Designing a minibinder against a DUF1249 domain-containing protein

Target, a DUF1249 domain-containing protein: MLLPDPSLPLPYPRVKEDPDDSRMRTRLRAITETHTASLIGALRDLQTEGLVPFVDVRIRQAPLTPTFKLYLFNAVEALHGMYEIIERPLELGDGEVVAALDVLGLGATLTHHVKDPAGAGAPGTVFVEGMQQWFDSVWNHLAQ

Starting binder: NDLKDFLNKLRVKSYKTESKGGITKQKITLKSGDQENTLEFLAPDDSKGKLKIQAAFVSPIEFFYDLFKKLQ

This is the structural model for those sequences.
């Protein structure tokens, strides 16, 4: 899994009225750590419950602003969707509620793309192969 | 959709690999409350039943919800 590096000055999430407010970065870091731990735990429970013989989870952080979400399945399928920037109220760790610029995550429309084994130039094949190359380039060269 | 309620009720019921006509499919059945969905993934040349998922810029909390909705 590729995540944005929370130590970077990302353009979102941010406090609308004070973009340099570090409290938003601190909030993002805490939320990401909590949800990442929950995801890893849920995936490892599949192995513990005997549903699958093995689970391997790898997470890297990249110095990129997230503008889309992407899933690649077995290098032959993809789900992709652009993020919409929205304004929403957020509670900071000190209990203050601020107007923030953020992305609409669950509301993002995902499009499904599948490689065509018979058509190297087919739109689905071009998309999946292109996004696979992009993912590998970030994973290997930028992500930690 | 209430994401927290969905995740609290989420269970994996089964995981199976099916090969027919040179096409291998991996099937995962997920259940959340009364909702159930079977996801199918293509697995070319994968006789070992491995499922590889590479996700970018997805919030970890959204991961299972996005998968559950893949074939709506």
């Amino acid at each position: 899994m590729l995540l944005p590096d929370p130590s970077l000055p990302l353009p979102y999430p941010r406090v609308k009225e004070d973009p340099d407010d570090s409290r938003m970065r601190t909030r993002l870091r805490a939320i990401t750590e909590t949800h990442t731990a929950s995801l890893i735990g849920a995936l490892r429970d599949l192995q513990t419950e005997g549903l699958v013989p093995f689970v391997d989870v790898r997470i890297r952080q990249a110095p990129l602003t997230p503008t889309f979400k992407l899933y690649l399945f077995n290098a032959v399928e993809a789900l992709h969707g652009m993020y919409e920037i929205i304004e929403r109220p957020l509670e900071l760790g000190d209990g203050e509620v601020v107007a923030a610029l953020d992305v609409l995550g669950l509301g993002a429309t995902l499009t499904h793309h599948v490689k065509d084994p018979a058509g190297a130039g087919a739109p689905g094949t071009v998309f999946v192969e292109g996004m696979q190359q992009w993912f590998d380039s970030v994973w290997n060269h930028l992500a930690q | 959709n209430d994401l927290k309620d969905f995740l609290n009720k989420l269970r994996v019921k089964s995981y199976k690999t099916e090969s027919k006509g040179g096409i291998t499919k991996q099937k995962i059945t997920l259940k959340s409350g009364d909702q159930e969905n079977t996801l199918e993934f293509l697995a070319p040349d994968d006789s070992k039943g491995k499922l590889k998922i590479q996700a970018a810029f997805v919030s970890p909390i959204e991961f299972f919800y996005d998968l559950f909705k893949k074939l709506q």

All structures and outcomes here are computed predictions, with no binding measurements behind them.

Trial 1. Binder Lys52 hydrogen-bonds through its backbone to target Asn74. What does Lys52 to Glu do?

Result: The edit is predicted to be neutral, so the starting binder remains the current lead. Glu52 keeps the same bonds, which probably depend little on side-chain charge.

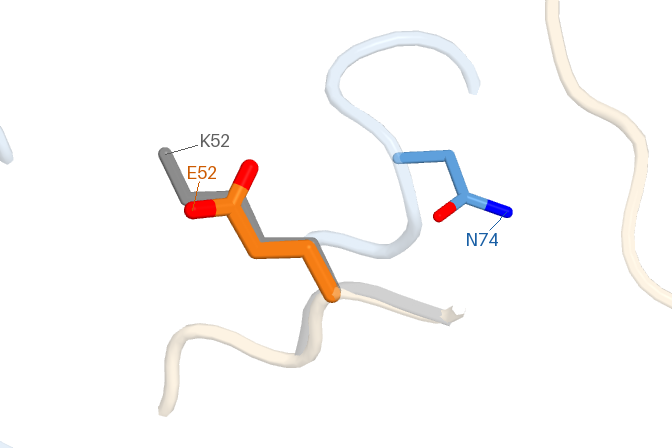
Lys52 to Glu beside target Asn74, with the old side chain gray, the new one orange and target residues blue. Each close-up shows one of several predicted models, with close polar atoms joined by dashes; the description keeps to bonds found in a majority of the models.

Trial 2. Binder Arg11 has no steady contact, Phe41 touches target Phe73, and Gln54 pairs with target Leu72, touches Phe135 and hydrogen-bonds to Gln132. How do Arg11 to Ala, Phe41 to Ile and Gln54 to Ala fare?

Result: They are predicted to be tolerated, without gain, and are dropped. The bond to target Gln132 disappears, but packing and backbone pairing survive, suggesting that bond is dispensable.

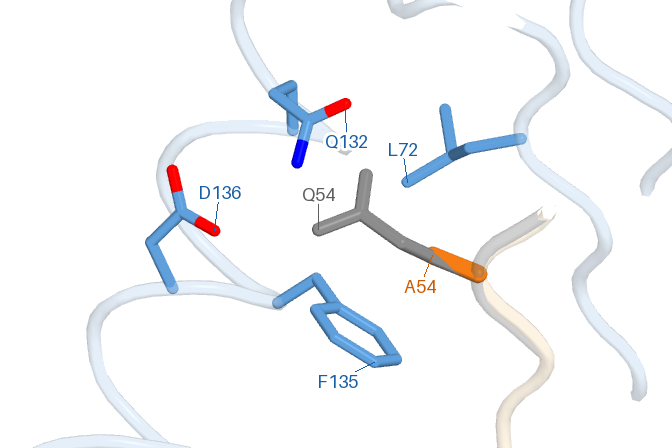
Gln54 to Ala near target Leu72, Gln132 and Phe135.

Trial 3. Binder Gln26 hydrogen-bonds to target Asn74, which binder Leu51 only grazes. What follows from Gln26 to His and Leu51 to Tyr?

Result: The calculation disfavors the pair, and the current lead stands. The variant cannot be placed reliably on the target, so contacts offer no explanation.

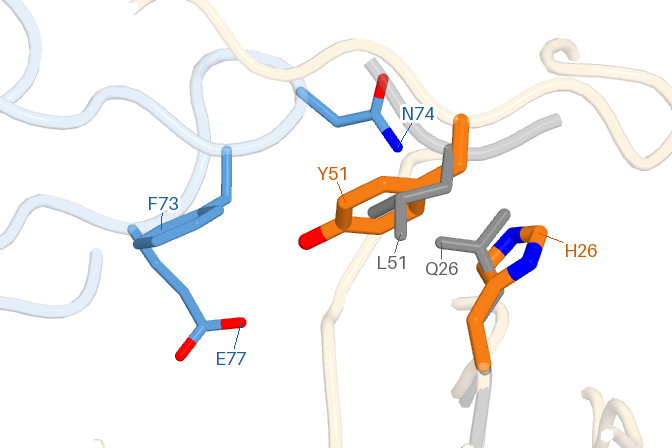
Leu51 to Tyr and Gln26 to His near target Phe73, Asn74 and Glu77.

Trial 4. On the binder's strands, Phe41 touches target Phe73, while Ala55 pairs with target Leu2 and touches Met1 and Tyr71. What about Phe41 to Leu with Ala55 to Val?

Result: This variant is expected to be a stronger binder and becomes the current lead. Both positions keep their partners, though some packing elsewhere is lost. Hydrophobic fit may improve, but this trial cannot separate the edits.

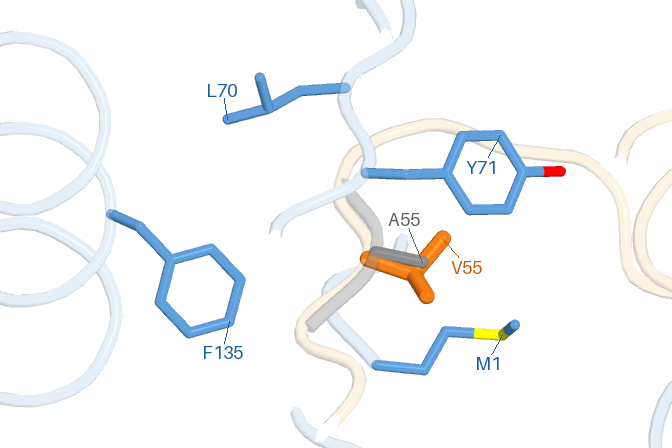
Ala55 to Val near target Met1 and Tyr71.

Trial 5. Binder Lys13 grazes target Leu51, and Ile61, in the binder's second helix, rests against target His35. Do Lys13 to Val and Ile61 to Tyr matter?

Result: The pair is predicted to be neutral and is not kept. Both retain their contacts, and binder Leu7 reaches target Leu106 to no evident benefit.

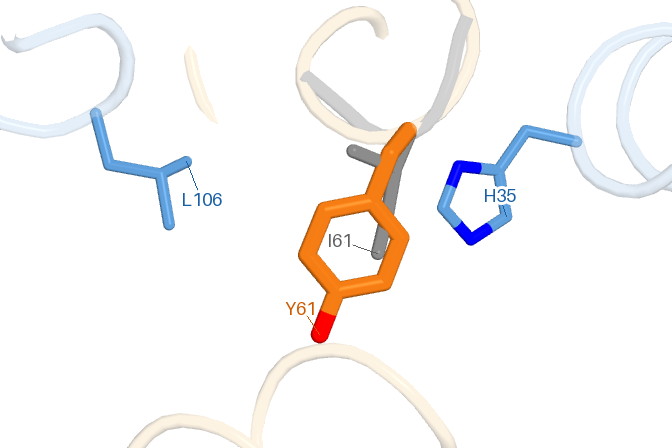
Ile61 to Tyr near target His35 and Leu106.

Trial 6. Binder Lys13 grazes target Leu51, and Val55 touches target Met1 and Tyr71. Binder Asp66, on the second helix, forms a salt bridge with target Lys69 and a hydrogen bond with Tyr71. How do Lys13 to Trp, Val55 to Met and Asp66 to Phe fare?

Result: They are predicted to destabilize the complex and are discarded. Trp13 has no steady contact, and Met55 keeps the same partners. Phe66 lies against target Tyr71, Phe73 and Leu79 but loses both polar bonds, a plausible cost.

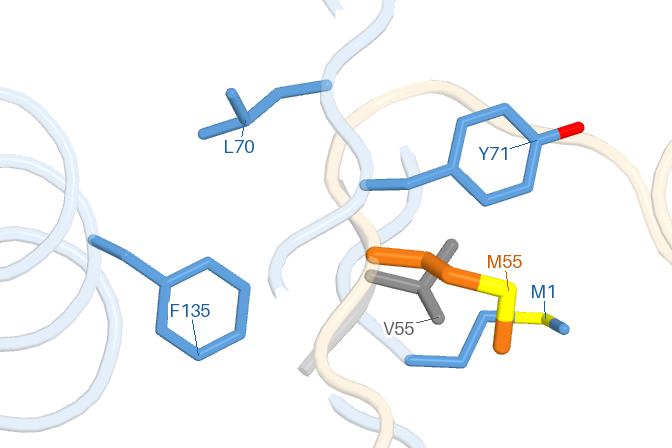
Val55 to Met near target Met1 and Tyr71.

Trial 7. Binder Ile61 touches target His35, Glu62 bridges to target Lys69 and touches Gly105 and Leu106, and binder Leu71 has no steady contact. What happens with Ile61 to Tyr, Glu62 to Tyr and Leu71 to Pro?

Result: The set is predicted to be highly advantageous and enters the current lead. Tyr61 and Tyr62 keep the packing, though the salt bridge goes, and Pro71 reaches target Leu79 and Leu110. Since Tyr61 showed no gain in trial 5, aromatic packing by Tyr62 or the proline's nonpolar contacts seem likelier causes.

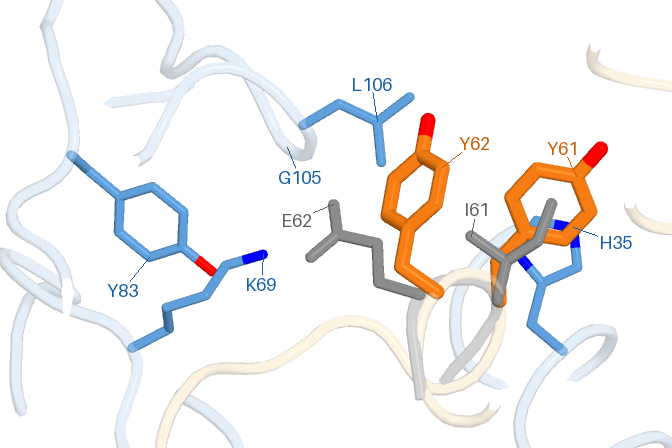
Glu62 to Tyr and Ile61 to Tyr near target His35, Lys69, Gly105 and Leu106.

Trial 8. Binder Ile53 touches target Phe73, and Asp66 bonds to target Lys69 and Tyr71. What do Ile53 to Val and Asp66 to Lys do?

Result: They are predicted to be severely damaging and are dropped. No reliable bound arrangement emerges, so repulsion between the new lysine and target Lys69 is only a hypothesis.

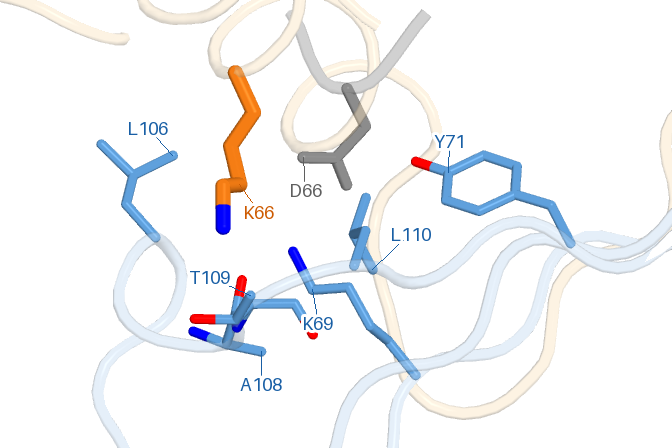
Asp66 to Lys, laid onto the earlier design's pose, near target Lys69 and Tyr71.

Trial 9. On the binder's second helix, Phe63 touches target Leu39 and Tyr71, and Leu67 touches target Tyr71 and Phe73. What about Phe63 to Leu with Leu67 to Lys?

Result: A much weaker binder is expected, so the current lead stays. Leu63 trades target Leu39 for Phe73, Lys67 merely brushes target Leu110, and contacts at the helix's start shift. A smaller side chain and a charge probably suit this hydrophobic surface poorly.

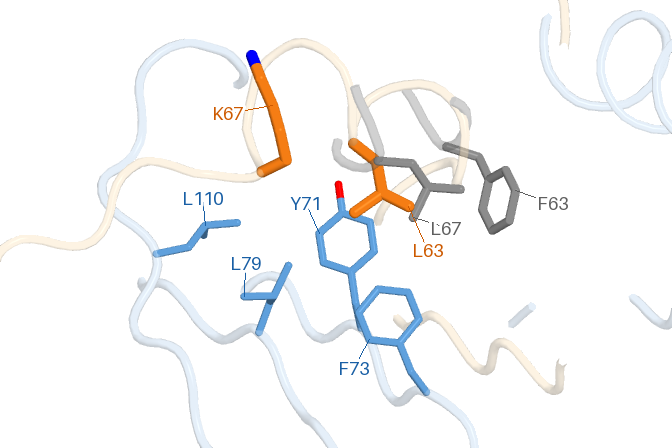
Phe63 to Leu and Leu67 to Lys near target Tyr71, Phe73 and Leu110, with the old binder laid onto the new pose.

Trial 10. Binder Ser59, just before the second helix, makes only glancing contact with target His35. How does Ser59 to Asp fare?

Result: It is predicted to stabilize the complex and joins the current lead. Asp59 packs against target His35 and hydrogen-bonds to it, probably because a carboxylate readily accepts a bond from the histidine ring.

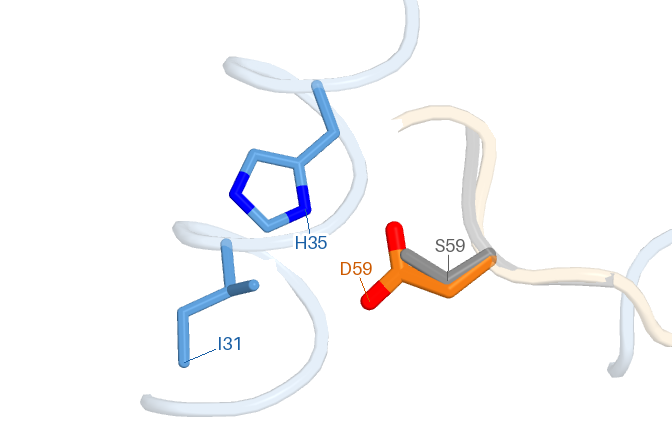
Ser59 to Asp near target Ile31 and His35.

Trial 11. Binder Ser47, in a loop, has no steady contact, while Val55 touches target Met1 and Tyr71. What follows from Ser47 to Tyr and Val55 to Ala?

Result: The calculation shows no clear preference, and neither is kept. Tyr47 finds no partner, and Ala55 retains valine's contacts. This hints that Leu41 mattered more in trial 4.

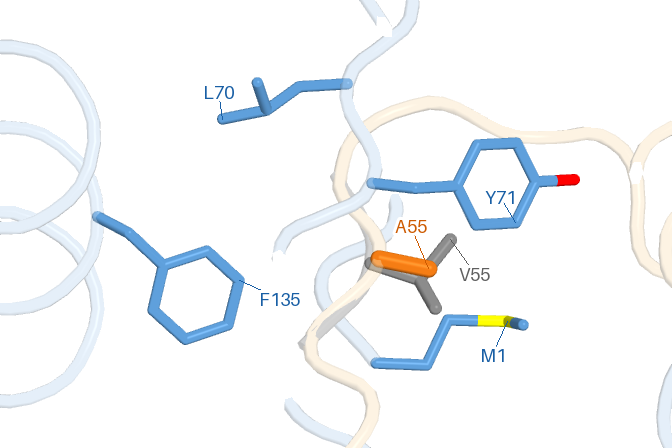
Val55 to Ala near target Met1 and Tyr71.

Trial 12. Binder Ser47 lacks a partner, and Gln54 hydrogen-bonds to target Gln132. What happens with Ser47 to Tyr and Gln54 to Lys?

Result: The pair is predicted to be neutral, leaving the current lead unchanged. Lys54 exchanges that bond for a salt bridge with target Asp136. As with alanine, backbone pairing with target Leu72 persists and seems to matter more than the side chain's tip.

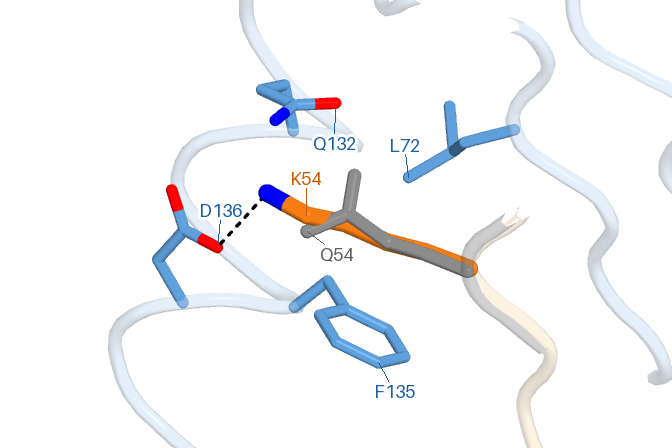
Gln54 to Lys near target Leu72, Gln132 and Asp136.

Trial 13. Binder Lys13 brushes target Leu51, and Leu41 sits against target Phe73. What do Lys13 to Val and Leu41 to Phe do?

Result: They are predicted to be deleterious and are discarded. Both keep their partners, while binder Lys70 loses target His112. Val13 appeared harmless in trial 5, implicating Phe41. Isoleucine brought no gain in trial 2, so leucine's particular shape may be what fits.

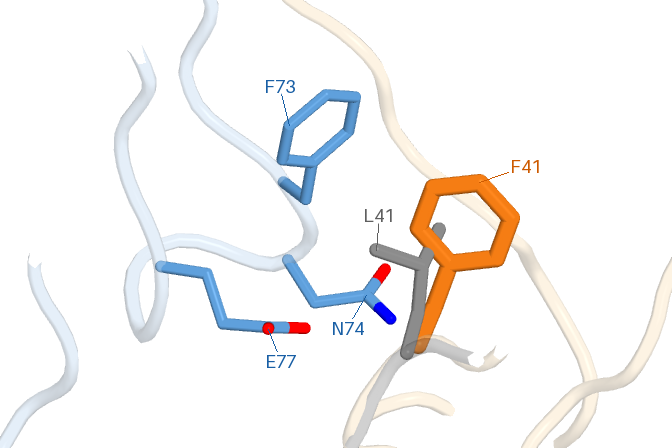
Leu41 to Phe near target Phe73, Asn74 and Glu77.

Trial 14. Binder Gln26 bonds to target Asn74, Val58 touches target Lys69 and Tyr71, and Tyr65 touches target Leu106. How do Gln26 to Leu, Val58 to Glu and Tyr65 to Leu fare?

Result: The calculation disfavors them, and the current lead stands. Glu58 gains a salt bridge with target Lys69, but both leucines scarcely reach the old partners. The lost hydrogen bond and packing may outweigh the new charge pair.

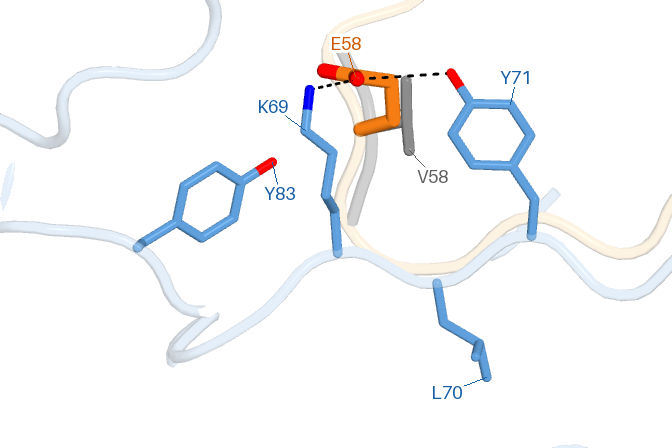
Val58 to Glu near target Lys69 and Tyr71.

Trial 15. Binder Ala56 pairs with target Leu70 and touches Leu2, Trp134 and Phe135, while binder Asp66 bonds to target Lys69 and Tyr71. What about Ala56 to Leu with Asp66 to Val?

Result: The pair is predicted to destabilize the complex greatly and is dropped. Leu56 adds packing against target Phe68 and Leu70, while Val66 loses both polar bonds. Crowding by the leucine, the missing bonds, or both could be responsible.

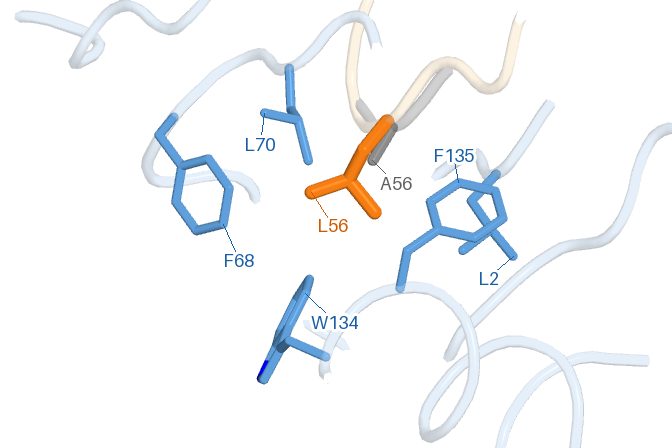
Ala56 to Leu among target Leu2, Phe68, Leu70, Trp134 and Phe135.

Trial 16. Binder Phe57, in a loop, touches target Leu3, Leu64, Pro66 and Trp134, and binder Asp66 bonds to target Lys69 and Tyr71. What follows from Phe57 to Trp and Asp66 to Glu?

Result: This variant is expected to be a weaker binder and is not kept. Trp57 adds packing against target Leu2, Pro4 and Phe68, and Glu66 keeps both polar bonds. These contacts do not explain the outcome, though packing lost elsewhere suggests the larger residues shift the binder.

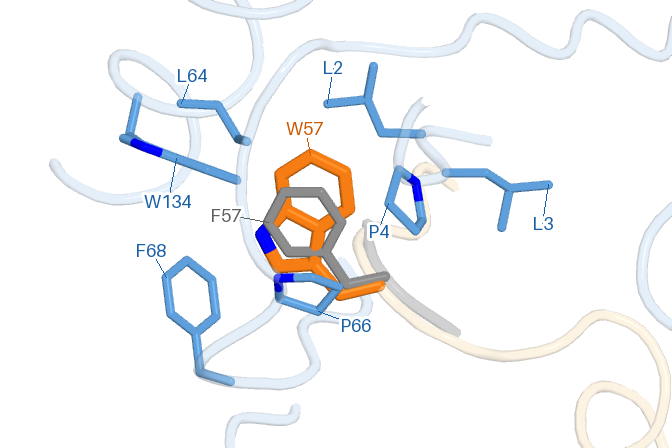
Phe57 to Trp among target Leu3, Pro4, Leu64, Pro66, Phe68 and Trp134.

The best design comes from trial 10 and is expected to be a much stronger binder than the start. It carries Phe41 to Leu, Ala55 to Val, Ser59 to Asp, Ile61 to Tyr, Glu62 to Tyr and Leu71 to Pro.

Final binder: NDLKDFLNKLRVKSYKTESKGGITKQKITLKSGDQENTLELLAPDDSKGKLKIQVAFVDPYYFFYDLFKKPQ

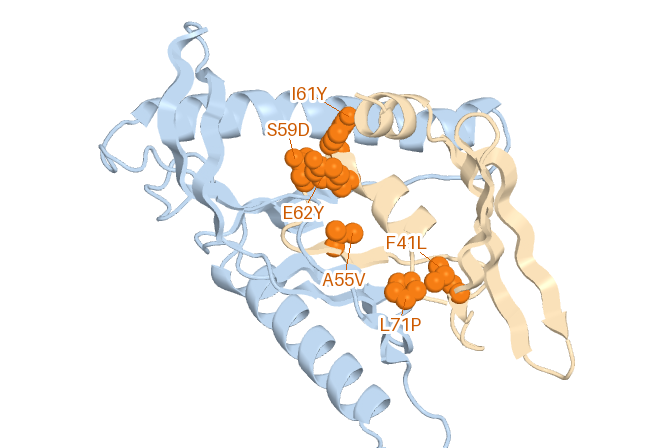
The final complex, with the target pale blue, the binder pale orange and changed side chains as orange spheres.

The predictions favor a binder whose residues 52 to 57 pair by backbone with target Asn74, Leu72, Leu70 and Leu2. Binder positions 52 and 54 accept varied side chains, and 55 accepts Ala or Val. They also favor binder Leu41 against target Phe73, Asp59 at target His35, and hydrophobic Phe63 and Leu67 over target Tyr71. Binder Tyr61, Tyr62 and Pro71 are favored as a group.

Binder Asp66 looks worth preserving beside target Lys69 and Tyr71: every variant replacing it is disfavored, though each carries other edits. With the same caveat, the predictions argue against enlarging binder Ala56 or Phe57, replacing Gln26, or putting lysine at 67. An added salt bridge or extra packing does not by itself ensure a predicted gain.